Shaping a minibinder for a Synechocystis VOC domain protein

An exposed leucine marks our site on the target, a VOC domain-containing protein from Synechocystis. It lies beside a helix bearing small side chains and a glutamate, and an 82-residue minibinder lays its sheet across both. Every structure and effect here is a model's prediction, untested by experiment.

Here is the target: MVFCKKAFLTIGTVHFAEVVAFYQCLLEQQPHPYAPVHYAEFHLPGMALAIFSPHSDHVQEFSCSDPSGFSLCLEVADLTTAIANIAEFHPSILKNSIIDASHGREIYLYDPAGNRLILHESC

And here is the starting binder: MKKTKFKARLRKDPEGNLRLMISAKSPDYRVILTFYYDKKEKKFELSLVIYFNKDGSVDFDIDDKFEDIIKEARKIAKKFLQ

Folding the sequences together gives this model.
Amino acid sequence: MVFCKKAFLTIGTVHFAEVVAFYQCLLEQQPHPYAPVHYAEFHLPGMALAIFSPHSDHVQEFSCSDPSGFSLCLEVADLTTAIANIAEFHPSILKNSIIDASHGREIYLYDPAGNRLILHESC
Amino acid sequence: MKKTKFKARLRKDPEGNLRLMISAKSPDYRVILTFYYDKKEKKFELSLVIYFNKDGSVDFDIDDKFEDIIKEARKIAKKFLQ
Repeated sequence: MVFCKKAFLTIGTVHFAEVVAFYQCLLEQQPHPYAPVHYAEFHLPGMALAIFSPHSDHVQEFSCSDPSGFSLCLEVADLTTAIANIAEFHPSILKNSIIDASHGREIYLYDPAGNRLILHESC
Repeated sequence: MKKTKFKARLRKDPEGNLRLMISAKSPDYRVILTFYYDKKEKKFELSLVIYFNKDGSVDFDIDDKFEDIIKEARKIAKKFLQ
């Protein structure tokens, strides 16, 4: 059994600046704490999301993001509005389709490092 | 366009630039048109036309098929400058 005081998601990437810029635009948030090139922390409802650059000895471990069962799921109030806003800085979202999901509808998108996000709108 | 409902929302992007989003909605589809404010020309310029199909697929850059909706959206955008 593991006791933990806190949990958060980390993304290790060799594309640090590009990934940080993506989440700055997506979340409309400046990261804090922030160490340029090295570390950026974003605050979601109920958890943190951190981006870090891997040490040179570990670069290969973080050079590929797929295939993965992990996704960051973001619940949104209006899916089409969210898609239109995201398309301004991430137009590749327009290549995906809105699909029915168990409790509403959703669309997939991928950050610059290939990590999957799911935008979900409840019915 | 008798059954198409238009809604407009003004916002600033993270860099402080003015953006205008116009939603044209009917029972069978939704079109979202995005505009940016060109400070040099002092007007909103159409940036993207997104068509949300009933089956969930998304089309974009098809503005020649929705001329009436685009024309009405441009009229709405001009009113935000008055």

Each mutant is built on the best design so far, the template. Changed residues always belong to the binder, and the partners they touch to the target.

We begin with Arg11 to Glu and Arg30 to Tyr. Arg11 forms salt bridges with Glu28 and Glu88 and a hydrogen bond to Asn85; Arg30 pairs with Asp78 and hydrogen-bonds to Thr80. Under these changes, interaction with the target is predicted to be strongly disfavoured. No reliable pose emerges, plausibly because two positive charges leave an acidic surface and a negative one arrives.

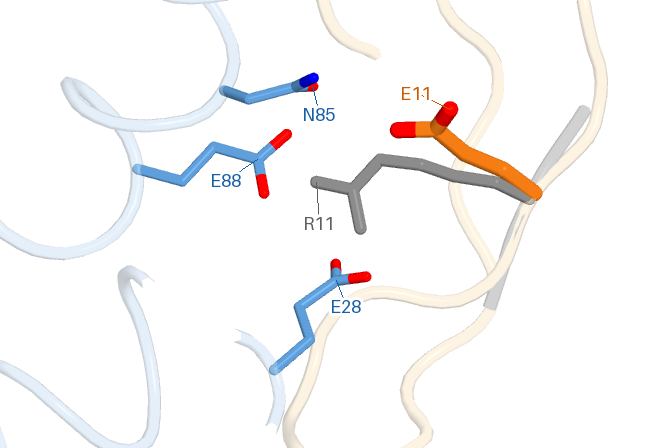
Arg11 to Glu, overlaid on the earlier pose near Glu28, Asn85 and Glu88, with the old side chain gray, the new orange and target residues blue. These views use one predicted model apiece and draw its polar contacts as dashes; some don't hold up in repeat predictions, and the text doesn't count them.

Next come Ile50 to Val and Phe60 to Leu. Both old residues rest on Leu94, and Ile50 also on Ala84. This yields a binder expected to grip about as firmly as the template. It docks differently, however, with Val50 against Ala21, Gln24 and Cys25, and Leu60 against Val20. Smaller side chains may anchor the original pose less well. The template stays.

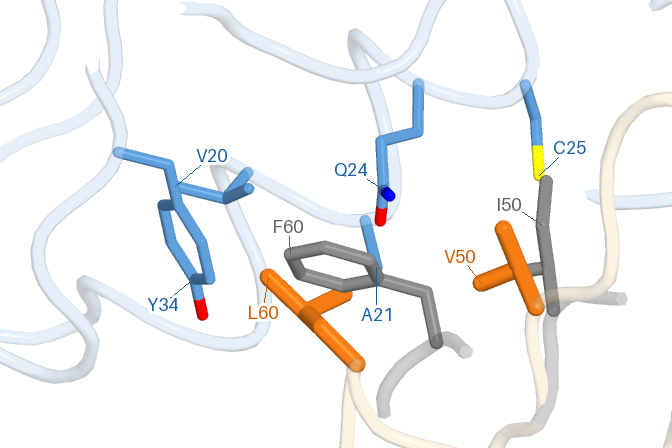
Ile50 to Val and Phe60 to Leu near Val20, Ala21, Gln24 and Cys25, with the old binder overlaid on the new pose.

Now take Met21 to Phe and Val58 to Leu. Met21 lies on Thr81 and Ala84, while Val58 only grazes Leu94 and Asn96. The modelled binder ends up binding better, and becomes the template. Phe21 covers Ala84 and Asn85, and Leu58 settles on Leu94. The longer leucine may fill a hydrophobic gap, though either change could be responsible.

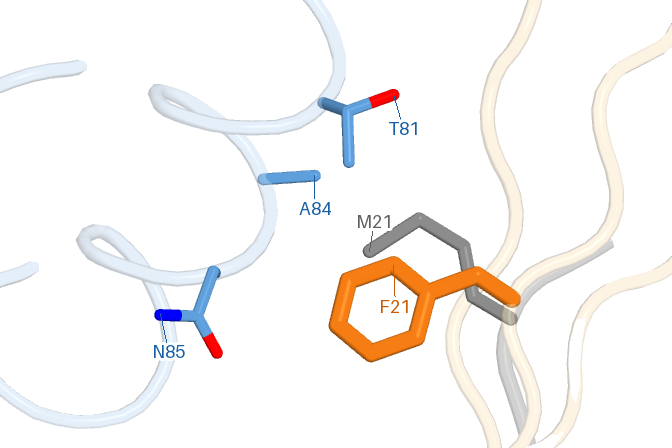
Met21 to Phe beside Thr81, Ala84 and Asn85.

Leu48 to Ser and Leu58 to Ala replace side chains resting on Ala87 and Leu94, respectively. In predicted binding, this is a large step backward. The model finds no convincing complex, probably because serine and alanine are too small to cover this nonpolar patch.

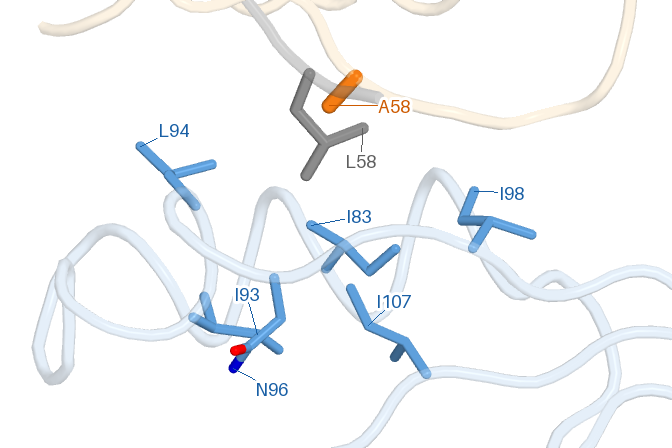
Leu58 to Ala, overlaid on the earlier pose near Ile83, Leu94 and Ile98.

Consider Lys7 to Ser, Pro14 to Phe and Ile50 to Val. Lys7 has no lasting partner, Pro14 touches Glu28, and Ile50 spans Ala84 and Leu94. Computed interaction is essentially unaffected, so the template stays. Phe14 extends along Glu28, Gln29 and Gln30, but Val50 loses Ala84, and Ser7 finds no partner. Gain and loss may cancel.

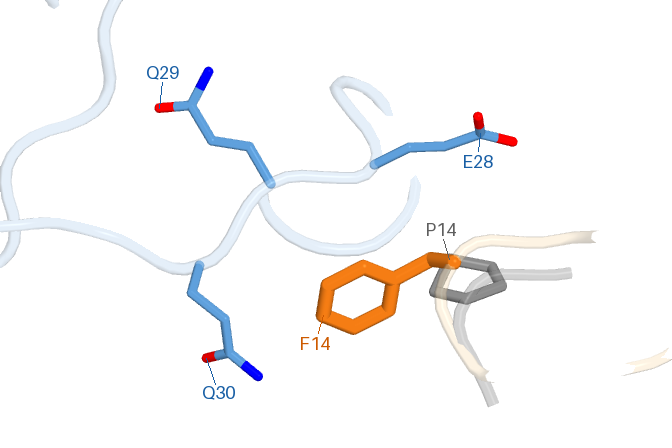
Pro14 to Phe beside Glu28, Gln29 and Gln30.

Pro14 to Phe returns with Phe21 to Met and Phe60 to Glu. The outgoing residues touch Glu28, Ala84 with Asn85, and Leu94, respectively. The resulting binder is predicted to grip more firmly, and we keep all three changes. Phe14 again lines the target's loop, Met21 regains Thr81, and Glu60 still leans on Leu94, presumably through its carbon stem. The binder's Leu58 also reaches Ile83. Broader packing may explain the gain.

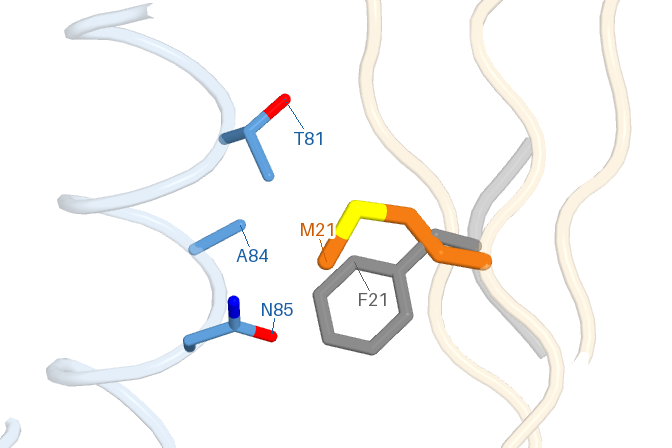
Phe21 to Met beside Thr81, Ala84 and Asn85.

Then we have Arg30 to Thr and Thr34 to Lys. Arg30 engages Asp78 and Thr80 but sits near the target's positive Arg105; Thr34 rests against Glu88. The binder ends up binding better in the model, and both changes carry forward. Thr30 merely brushes Thr80, while Lys34 lies along Ala84, hydrogen-bonds to Asn85 and forms a salt bridge with Glu88. Lysine's nonpolar stem and charged tip seem suited to that helix, and relieving repulsion from Arg105 may help too.

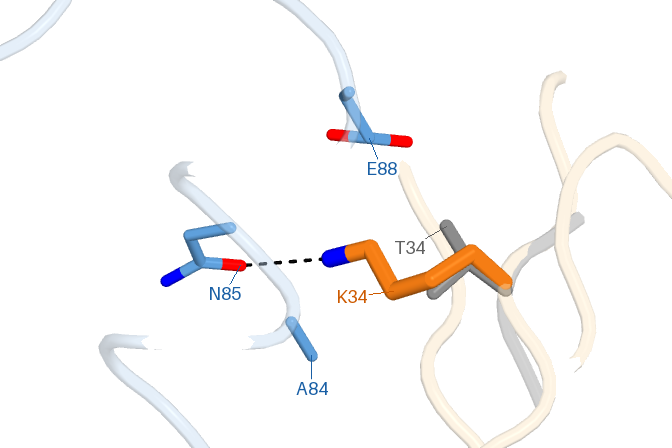
Thr34 to Lys beside Ala84, Asn85 and Glu88.

Another mutant combines Arg9 to Lys, Ile32 to Val and Ser57 to Thr. Arg9 hydrogen-bonds to Thr81, Ile32 contacts Thr80 and Ala84, and Ser57 skims Ser97. For predicted binding, this is an improvement, and it becomes the template. All three new residues only skim those same partners, so the contacts do not explain the gain.

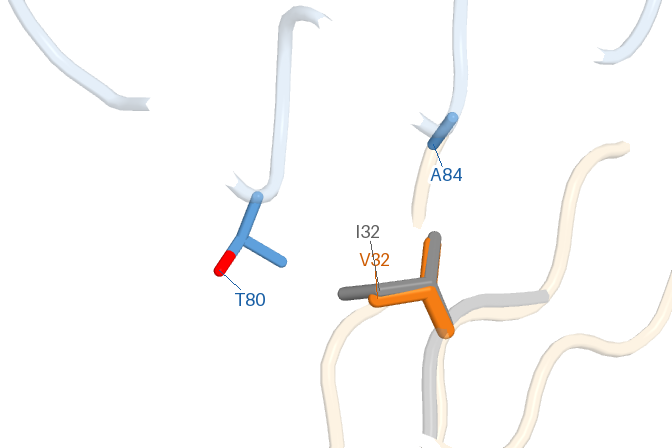
Ile32 to Val beside Thr80 and Ala84.

Now pair Met21 to Phe with Ile50 to Val. Met21 rests on Thr81, and Ile50 on Ala84 and Leu94. Modelled interaction is strongly disfavoured. Phe21 adds Asn85, but Val50 and the binder's Lys34 both lose Ala84. A ring tolerated earlier may fit less well now that lysine shares this stretch of helix.

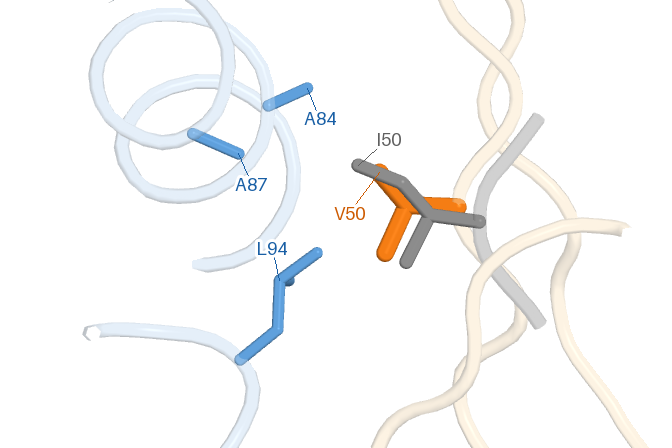
Ile50 to Val beside Ala84, Ala87 and Leu94.

Take Arg11 to His, Phe14 to Gln and Gly56 to Ile. Arg11 pairs with Glu28, Phe14 lies on Glu28 and Gln29, and Gly56 makes a backbone hydrogen bond with Ile98. These yield a binder expected to grip far less firmly. His11 barely reaches Glu88, Gln14 moves to Cys25, and Ile56 meets Ile83, Leu94 and Ile98 without the backbone bond. The new packing apparently cannot replace the lost polar anchors.

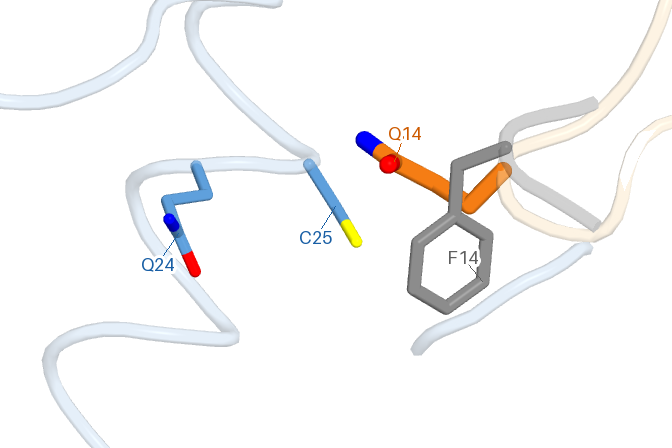
Phe14 to Gln near Gln24 and Cys25, with the old binder overlaid on the new pose.

Arg11 to Glu comes next with Thr30 to Val. Arg11 bridges to Glu28, and Thr30 hardly touches Thr80. The binder ends up with worse predicted binding. Val30 remains just as peripheral, while Glu11 only brushes Asn85, making the charge reversal near Glu28 the likelier cause.

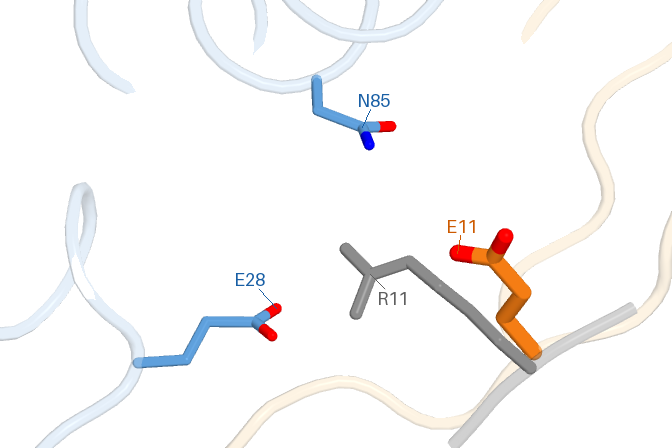
Arg11 to Glu beside Glu28 and Asn85.

Consider Met21 to Phe, Ser47 to Arg and Ile50 to Val. Met21 contacts Thr81, Ser47 grazes Glu88, and Ile50 covers Ala84 and Leu94. In computed binding, this is a step backward. Phe21 adds Asn85, Val50 keeps both partners, and Arg47 pairs with Glu88. But the binder's Arg19 switches from Glu88 to Glu28, Arg11 loses Glu28, and Lys34 leaves Ala84. The added charge seems only to reshuffle existing pairs.

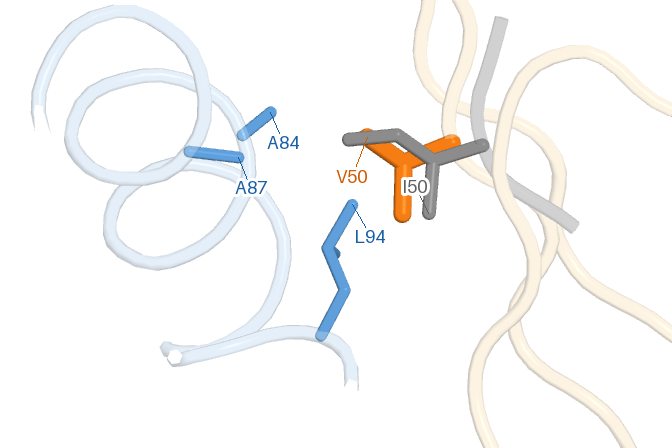
Ile50 to Val beside Ala84, Ala87 and Leu94.

Here Arg19 to Lys joins Met21 to Phe and Ser47 to Arg. Arg19 pairs with Glu88, Met21 sits on Thr81, and Ser47 skims Glu88. Interaction is predicted to be disfavoured. Lys19 hydrogen-bonds to Asn85 instead, Arg47 has no stable partner, and Phe21 spreads over Thr81, Ala84 and Asn85. Lys34 again leaves Ala84 and Arg11 loses Glu28, so weakened charge pairing probably contributes.

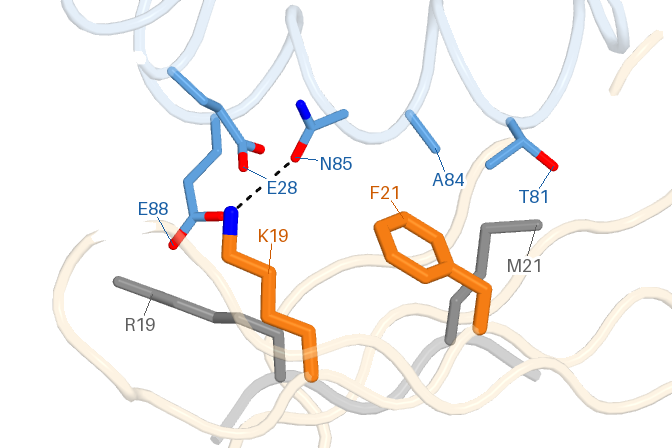
Met21 to Phe and Arg19 to Lys near Glu28, Thr81, Ala84, Asn85 and Glu88.

Now Met21 to Phe accompanies Asp64 to Asn. Met21 touches Thr81, while Asp64, in a loop, has no steady partner. This yields a binder modelled to grip far less firmly. Asn64 also stays clear, but Phe21 covers Thr81, Ala84 and Asn85, while Lys34 loses Ala84, Arg19 loses Glu88 and Leu48 loses Ala87. Crowding by the ring is the natural suspect, although the loop change could act indirectly.

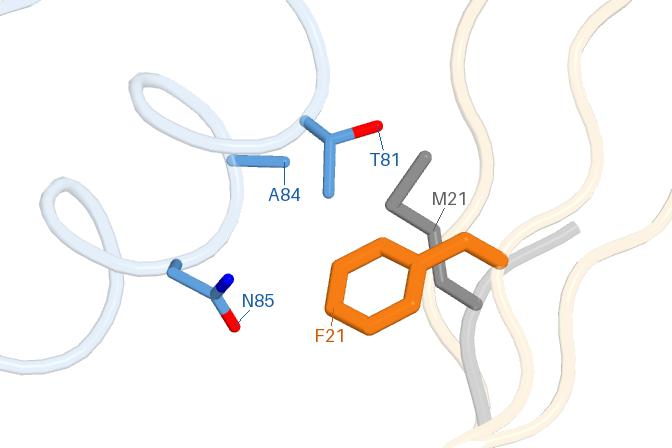
Met21 to Phe beside Thr81, Ala84 and Asn85.

We turn to Met21 to Phe, Lys65 to Pro and Ile76 to Gln. Of the old residues, only Met21 holds a steady contact, with Thr81. The binder ends up binding far worse in the prediction. Pro65 and Gln76 remain off the interface; Phe21 again covers Thr81, Ala84 and Asn85, as Lys34 loses Ala84 and Leu48 loses Ala87. The pattern suggests crowding, though the other changes might disturb the binder's fold.

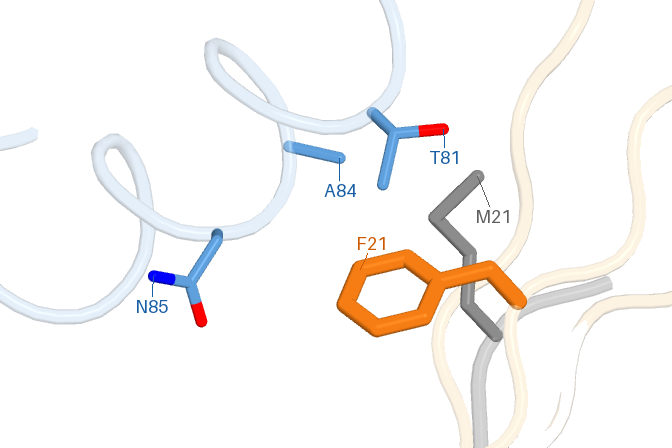
Met21 to Phe beside Thr81, Ala84 and Asn85.

Take Lys34 to Arg, Phe52 to Met and Gly56 to Ala. Lys34 engages Ala84, Asn85 and Glu88; Phe52 lies against Thr80, Ile83 and Ile98; Gly56 bonds to Ile98's backbone. In predicted binding, this is a long step backward. No dependable pose remains. Losing the ring or the glycine's close approach could matter, as could arginine's broader tip, and we cannot separate them.

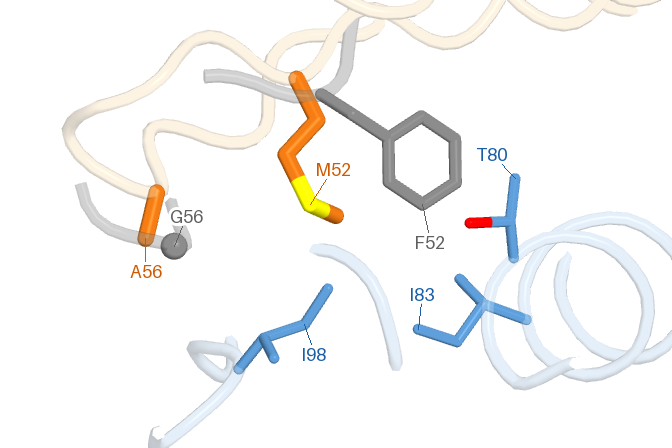
Phe52 to Met and Gly56 to Ala, overlaid on the earlier pose near Thr80, Ile83 and Ile98.

The best design is therefore the template completed by Lys9, Val32 and Thr57, which also carries Phe14, Thr30, Lys34, Leu58 and Glu60. It has a confidently modelled interface and is predicted to bind far better than the start.

Its sequence is: MKKTKFKAKLRKDFEGNLRLMISAKSPDYTVVLKFYYDKKEKKFELSLVIYFNKDGTLDEDIDDKFEDIIKEARKIAKKFLQ

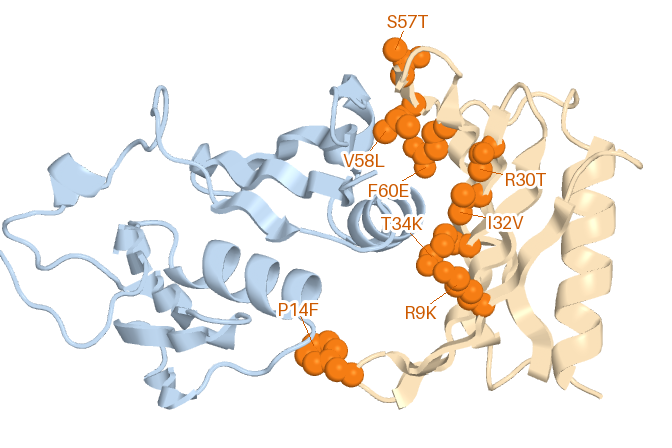
The final complex, with the target pale blue, the binder pale orange and side chains differing from the start as orange spheres.

So what does this target want? The predictions favour full-sized hydrophobic side chains at binder positions 48, 50, 52 and 58, covering the target's Ile83, Ala84, Ala87, Leu94 and Ile98, with Gly56 bonding to Ile98's backbone and Glu60 beside Leu94. They favour positive charges facing the target's glutamates: Arg11 for Glu28, and Arg19 and Lys34 for Glu88. The binder's Phe14 suits the target's loop at Glu28 and Gln29, and flexible Met21 suits Thr81. Since the changes came in groups, individual credit remains an inference, but the predictions argue against an acid at binder position 11, shrinking the central leucines together, replacing Gly56, or placing phenylalanine at 21 once Lys34 is present.